Target, a putative L-asparaginase II from Ilumatobacter: MTIGLASDSVEVIATVTRNDVDESLHHGLGVVLGADGSVVASIGDIDAPIYPRSSLKPFQAAAMVDAGLDLPGHLLALAASSHSGEARHLDGTVEILQRHGLGVEALRNTPARPYGAEARAAARAAGIAPSSLQQNCSGKHAAMLATCVVNGWSIDDYLALDHPLQVAISSTIEALGATVEHVGIDGCGAPTHVLSLIGTARAIREIAVSGSPVGVAMNEHPLMVGGTGRDVSEWIAAVPGLVAKDGAQGVMVLALPDGRAAALKIADGSDEVRRAVTVQALRHLGVDVDGEHAAVRDRVAVRVLGHGEPVGSVVPRSWS

Starting minibinder: SELEEALESLKNMEPGAKAKARSAIISAIESGEISKDQLDGEVYLLDDMNSEQLADIIKDLLEK

Modelled complex:
Amino acid sequence: MTIGLASDSVEVIATVTRNDVDESLHHGLGVVLGADGSVVASIGDIDAPIYPRSSLKPFQAAAMVDAGLDLPGHLLALAASSHSGEARHLDGTVEILQRHGLGVEALRNTPARPYGAEARAAARAAGIAPSSLQQNCSGKHAAMLATCVVNGWSIDDYLALDHPLQVAISSTIEALGATVEHVGIDGCGAPTHVLSLIGTARAIREIAVSGSPVGVAMNEHPLMVGGTGRDVSEWIAAVPGLVAKDGAQGVMVLALPDGRAAALKIADGSDEVRRAVTVQALRHLGVDVDGEHAAVRDRVAVRVLGHGEPVGSVVPRSWS
Amino acid sequence: SELEEALESLKNMEPGAKAKARSAIISAIESGEISKDQLDGEVYLLDDMNSEQLADIIKDLLEK
Repeated sequence: MTIGLASDSVEVIATVTRNDVDESLHHGLGVVLGADGSVVASIGDIDAPIYPRSSLKPFQAAAMVDAGLDLPGHLLALAASSHSGEARHLDGTVEILQRHGLGVEALRNTPARPYGAEARAAARAAGIAPSSLQQNCSGKHAAMLATCVVNGWSIDDYLALDHPLQVAISSTIEALGATVEHVGIDGCGAPTHVLSLIGTARAIREIAVSGSPVGVAMNEHPLMVGGTGRDVSEWIAAVPGLVAKDGAQGVMVLALPDGRAAALKIADGSDEVRRAVTVQALRHLGVDVDGEHAAVRDRVAVRVLGHGEPVGSVVPRSWS
Repeated sequence: SELEEALESLKNMEPGAKAKARSAIISAIESGEISKDQLDGEVYLLDDMNSEQLADIIKDLLEK
């Protein structure tokens, strides 16, 4: 069996217009599940295997909670975050570590400056070098280390595939209704699982439907999940009950407590296209993005500029 | 410059702008136009960065 995204698995999911001309085509996959878990809309081959990337973080956090991790809601949301590196995120990451007798030196994630533009500019102005603490996965890594401490597991190799933490994560992903088809290494250095698109949607649906502490925490603390001005944080804040997580390479997962859910992947990994297609996924979920939430839609919209002026947009396709 | 062209492409959301930006950053490092130290750690994350992040990096590089 061939593993990976194939050219015949994807369909045109969005176009970019410039002065009323379609300039770029973007391919992808999308699936929407109804409240009963049945497929109600889709585009592309929803059985195609993908890397959900950081969209796995709610599943990873659920495994950690099942393994005994006990954090207040805002820190649990941070454990499932791709944070912007704001003070709230760095302070929260340090707090997770300190609660478990650890310092930032225990973190093994790839060092970087903050993901968020304002936080990044502030770090550069202060002369702060890239660090594991500032990198957008540091909350997850702190929570992984905390889970190791709670269980008496080694903290030196917590990213190894055969480490009990990573075994528990793979088992939890399967218990949530997805099949792990392969395991790679993500940009932060953690194992990253290959799932089908529909398996990814089923797993995030289960987080929301079960009343998981992770889903509750993410919904209650949208700024911890992403940060100021991030589309994921804006949508969680605006849509009652929404659990959402973006992932690198154009991934988004969405779920509501009544069982509606969605997952999408932009084939070329464009985050800008992912942001526009998220709006289309929300439409298919029945969220009133064009009326009640039009202000949010417009605030997070991707701009196509010509000489500094708006000249086009990213136009998502309807799914069938 | 290649960096300046890439920045403009990112700001305008032109086709292939991210790939152009990554190539421009790597090319500038390989030629010695900019120092690897300016991108410590972040070089390993370039493939996962969105247009805003790449633009911020390029703006910072052009100020030097």

The site spans strands, loops and helices of the target. In the starting complex, the loop after the binder's first helix lies against target E23, V302 and V314. Binder helix 3 meets target R53, T110, A112, R113, G187 and Q249, while helix 4 reaches target E272, Y115, R120 and R124.

All structures and outcomes here are computed predictions, not measurements. Each step makes one or more swaps in the parent sequence, meaning the best design so far, and is compared with it.

E14K/K36E: predicted binding improves greatly over the parent sequence. In the binder's first loop, E14 only grazes target R18, whereas K14 forms a salt bridge with target E23. Binder loop position 36 makes no lasting contact in either form. The binder also shifts: its M13 gains packing against target V16 and a backbone hydrogen bond to target H26. Its N12 trades a backbone hydrogen bond to target R18 for a side-chain one and leaves target L305, and its P15 leaves target E23. The new charge pair is a likely contributor, but the two swaps are not tested apart. Both are carried forward.

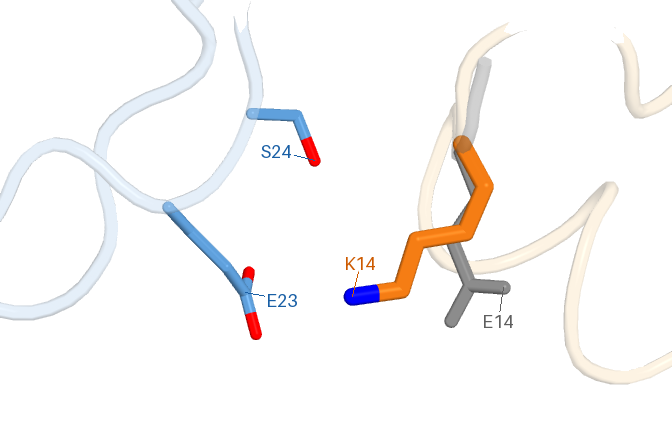
E14K near target E23 and S24, with the old binder laid onto the new pose, the old side chain in gray, the new one in orange and target residues in blue. Here and below, any dashes link polar atoms that lie close in one sampled model; the description keeps to bonds found in a majority of the models.

Introducing M49F into the binder keeps its predicted affinity about the same. This loop residue only brushes target D271, as methionine or as phenylalanine, so the ring apparently finds nothing more to rest against. The parent sequence keeps M49.

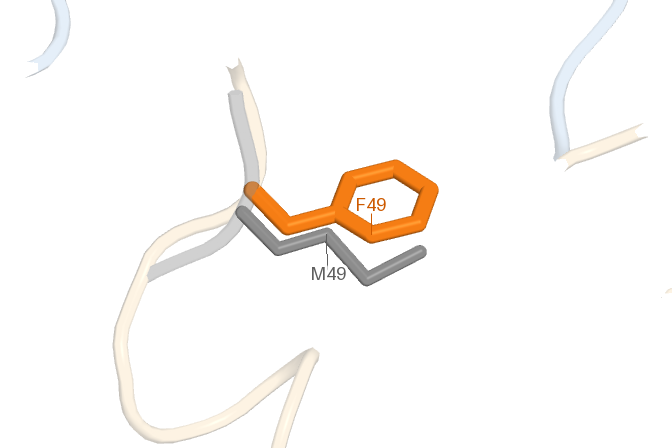
M49F, with no target residue close enough to be drawn.

In this binder, D47K sharply reduces predicted binding. D47, in helix 3, forms a salt bridge with target R53 and hydrogen bonds to target Q249 through both side chain and backbone. The lysine variant cannot be placed reliably on the target, so its contacts are unknown. A reasonable inference is that reversing the charge turns attraction to the arginine into repulsion. D47 stays.

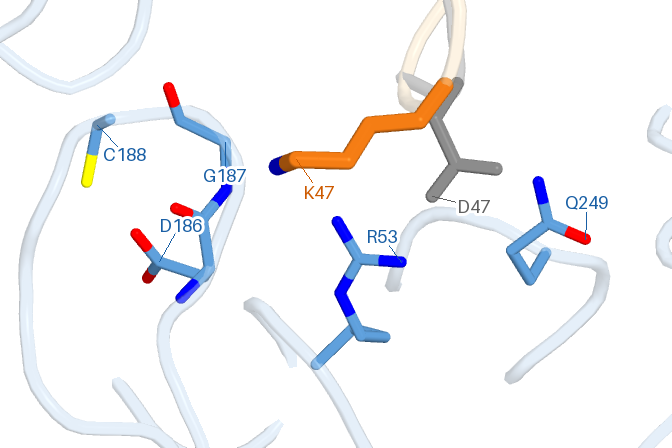
D47K laid onto the earlier design's pose, with target R53, D186, G187, C188 and Q249.

The modelled interface after K14D/P15I is far less stable. In the parent sequence, these loop residues supply the lysine that pairs with target E23 and the proline that rests against target S24 and H26. The variant has no dependable bound position. Aspartate would set a negative charge beside the glutamate, and losing proline may loosen the loop, but this step cannot apportion the damage. Neither swap is kept.

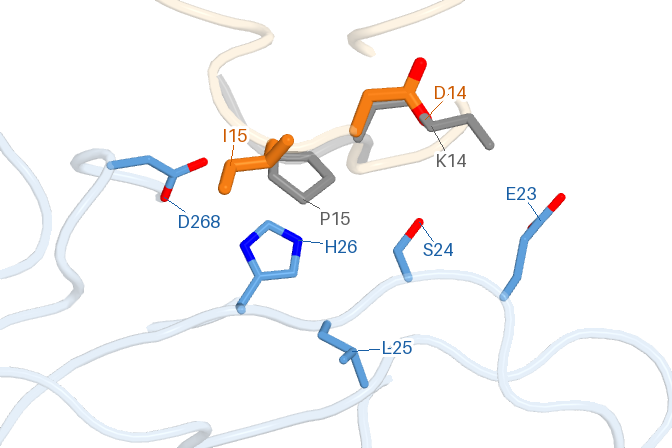
K14D/P15I laid onto the earlier design's pose, with target E23, S24, L25, H26 and D268.

The D48L variant's predicted grip on the target is looser than before. D48, in helix 3, forms a salt bridge with target R53, while leucine lies against target G187 instead. The bridge from binder K14 to target E23 also disappears. Nonpolar contact seems a poor exchange for those charge pairs, and D48 stays.

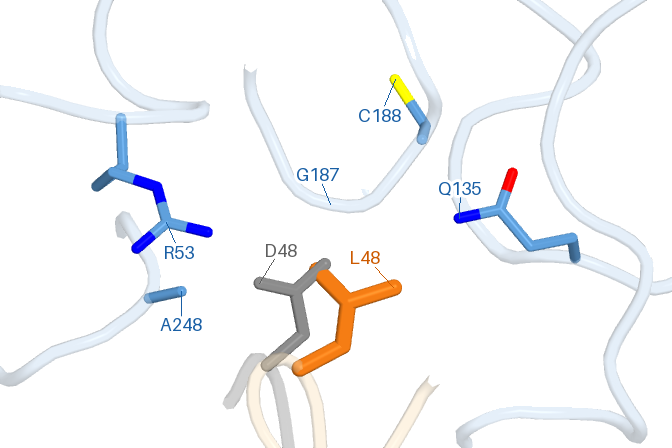
D48L among target R53, Q135, G187, C188 and A248.

N50H: predicted binding holds about steady against the parent sequence. N50, in the loop between helices 3 and 4, touches target D271. Histidine keeps that contact and both packs against and hydrogen bonds to target Y115, which also gains a hydrogen bond from the backbone of binder D48. The contacts do not explain why these additions bring no benefit. The swap is not kept.

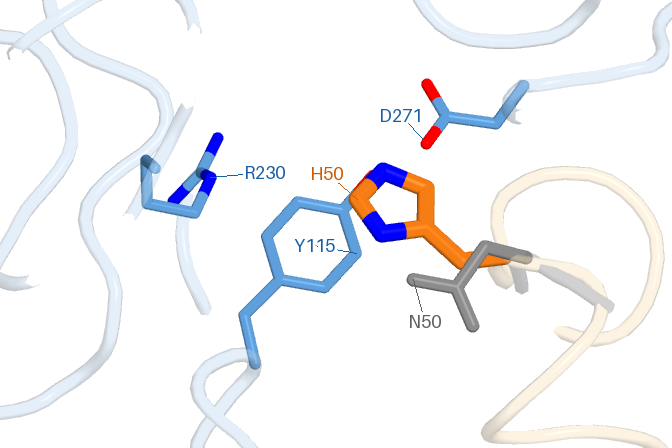
N50H with target Y115, R230 and D271.

Introducing E52A leaves the binder's computed affinity essentially where it was. In the starting design, this helix 4 glutamate pairs with target R275 and lies near the like charge of target E272. In the current parent sequence it has no persistent contact, and neither does alanine, which probably explains the indifference. E52 stays.

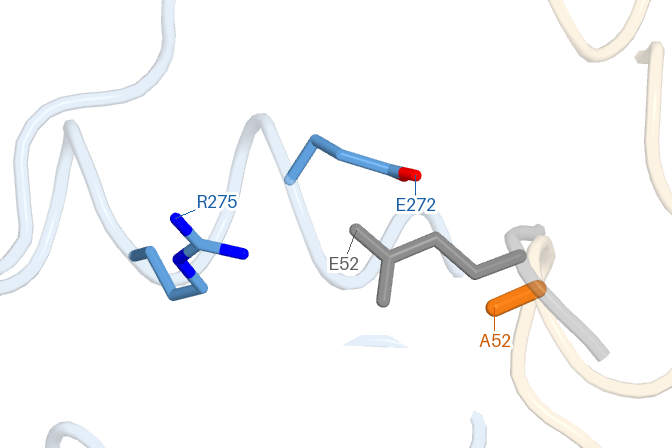
E52A with target E272 and R275.

In this binder, G41P boosts predicted binding. G41, in helix 3, has no steady partner on the target, but the proline ring settles against target P111 and P130. Next door, binder E42 gains packing against target R113. The ring plausibly covers a nonpolar patch that glycine cannot reach, and its rigidity may also steady this part of the helix. G41P joins the parent sequence.

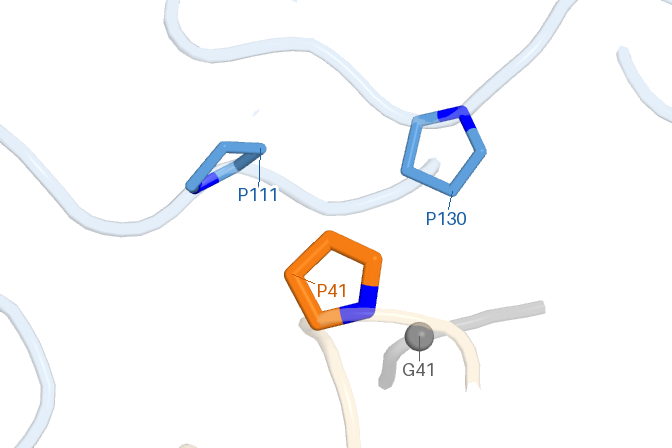
G41P with target P111 and P130.

The modelled interface after M13I is more stable. M13, in the binder's first loop, lies against target V16, E272, V302, V304 and V314. Isoleucine keeps target V16, E272 and V314, along with the backbone hydrogen bond to target H26, but gives up the other valines. The contacts alone therefore do not explain the gain. One possibility is that a stiffer, branched side chain loses less freedom on binding. M13I is carried forward.

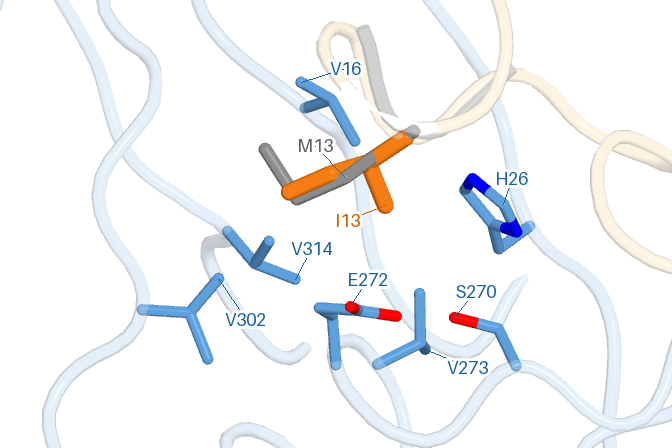
M13I among target V16, H26, E272, V302 and V314.

The N12D/D56Q variant's grip is predicted to be looser than that of the parent sequence. In helix 1, D12 turns a hydrogen bond with target R18 into a salt bridge. In helix 4, Q56 loses the aspartate's salt bridge with target R120 and only skims target R124. Elsewhere, binder E42 gains a bridge to target R120, and binder D47 gains a bridge to target R53 and a hydrogen bond to target Q249. Losing the charge at position 56 may outweigh all this, but neither swap is isolated. Both are dropped.

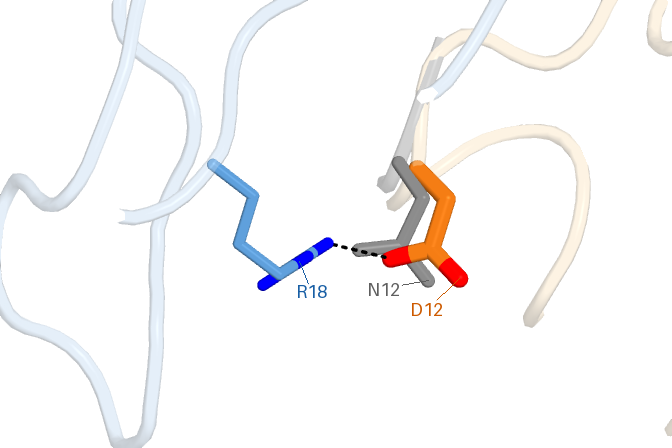
N12D with target R18.

D48H/D56Q: predicted binding deteriorates severely against the parent sequence. Binder D48 pairs with target R53 and hydrogen bonds to the backbone of target G187, while binder D56 pairs with target R120. With both acids replaced, no trustworthy bound arrangement emerges. The result agrees with D48L in suggesting that position 48 favors an acid, although D56Q may share the blame. The parent sequence is unchanged.

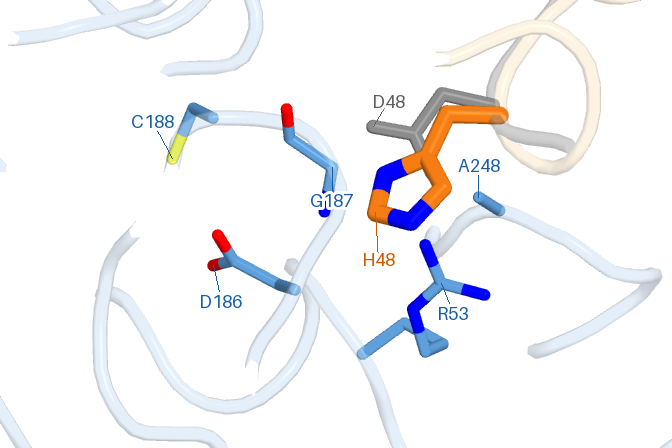
D48H laid onto the earlier design's pose, with target R53, D186, G187, C188 and A248.

Introducing I13Y/D40T keeps the expected affinity at about the same level. Tyrosine retains the contacts of I13, extends to target V302 and V304, and hydrogen bonds to the backbone of target R303. Binder loop position 40 has no lasting contact either way. As with methionine, a wider reach from position 13 brings no evident advantage, though an offsetting effect of D40T cannot be excluded. Neither swap is kept.

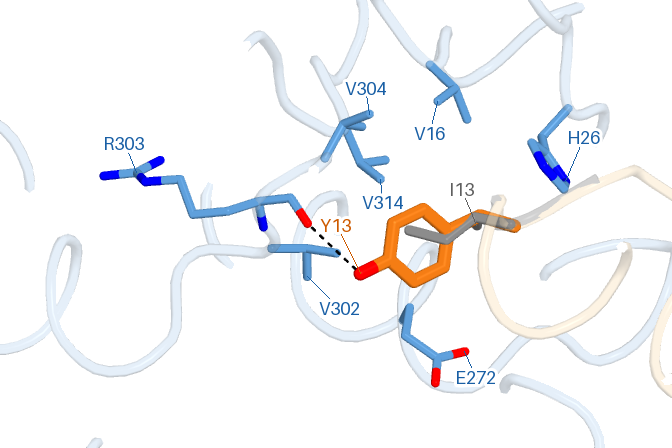
I13Y among target V16, H26, E272, V302, R303, V304 and V314.

In this binder, Q53V reduces predicted binding. Q53, in helix 4, lies against target Y115 and R120, and the shorter valine reaches only the arginine. Binder D56 loses its salt bridge to target R120 as binder E42 gains one, and binder D48 comes near the like charge of target D186. Glutamine's length may help hold this arrangement together, and valine is also generally less suited to a helix. Q53 stays.

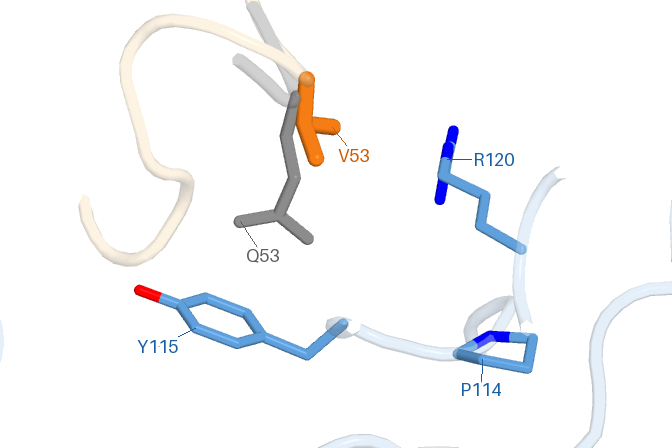
Q53V with target P114, Y115 and R120.

The modelled interface after K14R is about as stable as before. Arginine preserves this loop position's salt bridge with target E23, but also brings its positive charge close to target R18. Either basic residue appears able to serve here, and the parent sequence keeps K14.

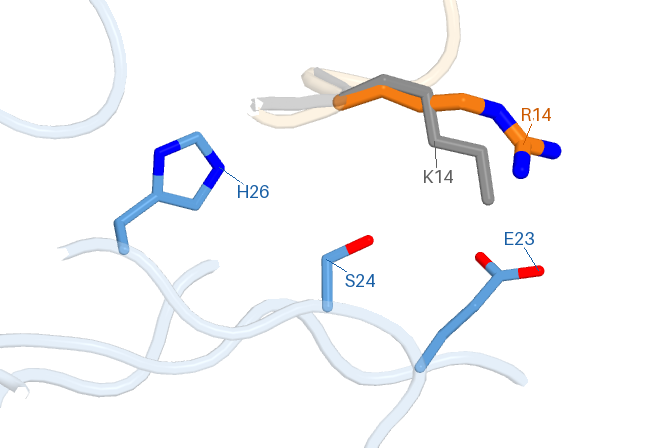
K14R with target E23, S24 and H26.

The best design carries M13I/E14K/K36E/G41P and is predicted to bind far better than the starting minibinder.

Final sequence: SELEEALESLKNIKPGAKAKARSAIISAIESGEISEDQLDPEVYLLDDMNSEQLADIIKDLLEK

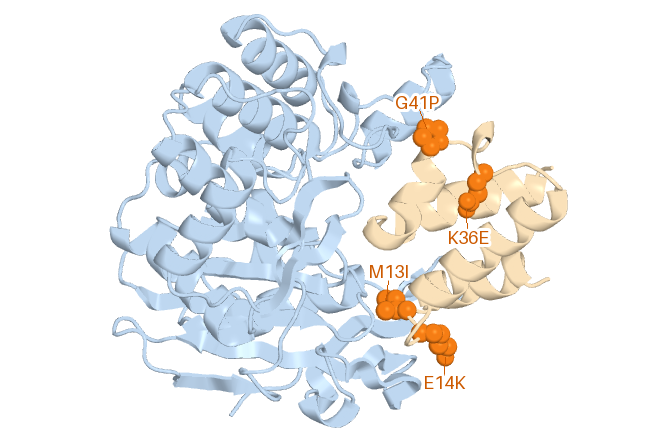
The whole final complex, with the target in pale blue, the binder in pale orange and the side chains that differ from the start as orange spheres.

Against the target's strands, the predictions favor a hydrophobic residue at binder position 13, beside target V16 and V314. Isoleucine does better than methionine, and tyrosine, tried only with D40T, roughly matches it. Binder position 14 suits lysine or arginine facing target E23, with binder P15 retained against target S24 and H26.

Along binder helices 3 and 4, the predictions favor proline at 41 against target P111 and P130, aspartates at 47 and 48 near target R53, and glutamine at 53 spanning target Y115 and R120. Binder D56 probably earns its place opposite target R120, though it is only changed alongside other swaps. Binder E42 and D60 pair with target R113 and R124 respectively but are untested.

The predictions argue against reversing or removing the negative charges near target R53, shortening binder position 53 to valine, and the K14D/P15I and N12D/D56Q combinations. The swaps tried at binder positions 49, 50 and 52 are tolerated without predicted gain, even where they add contacts.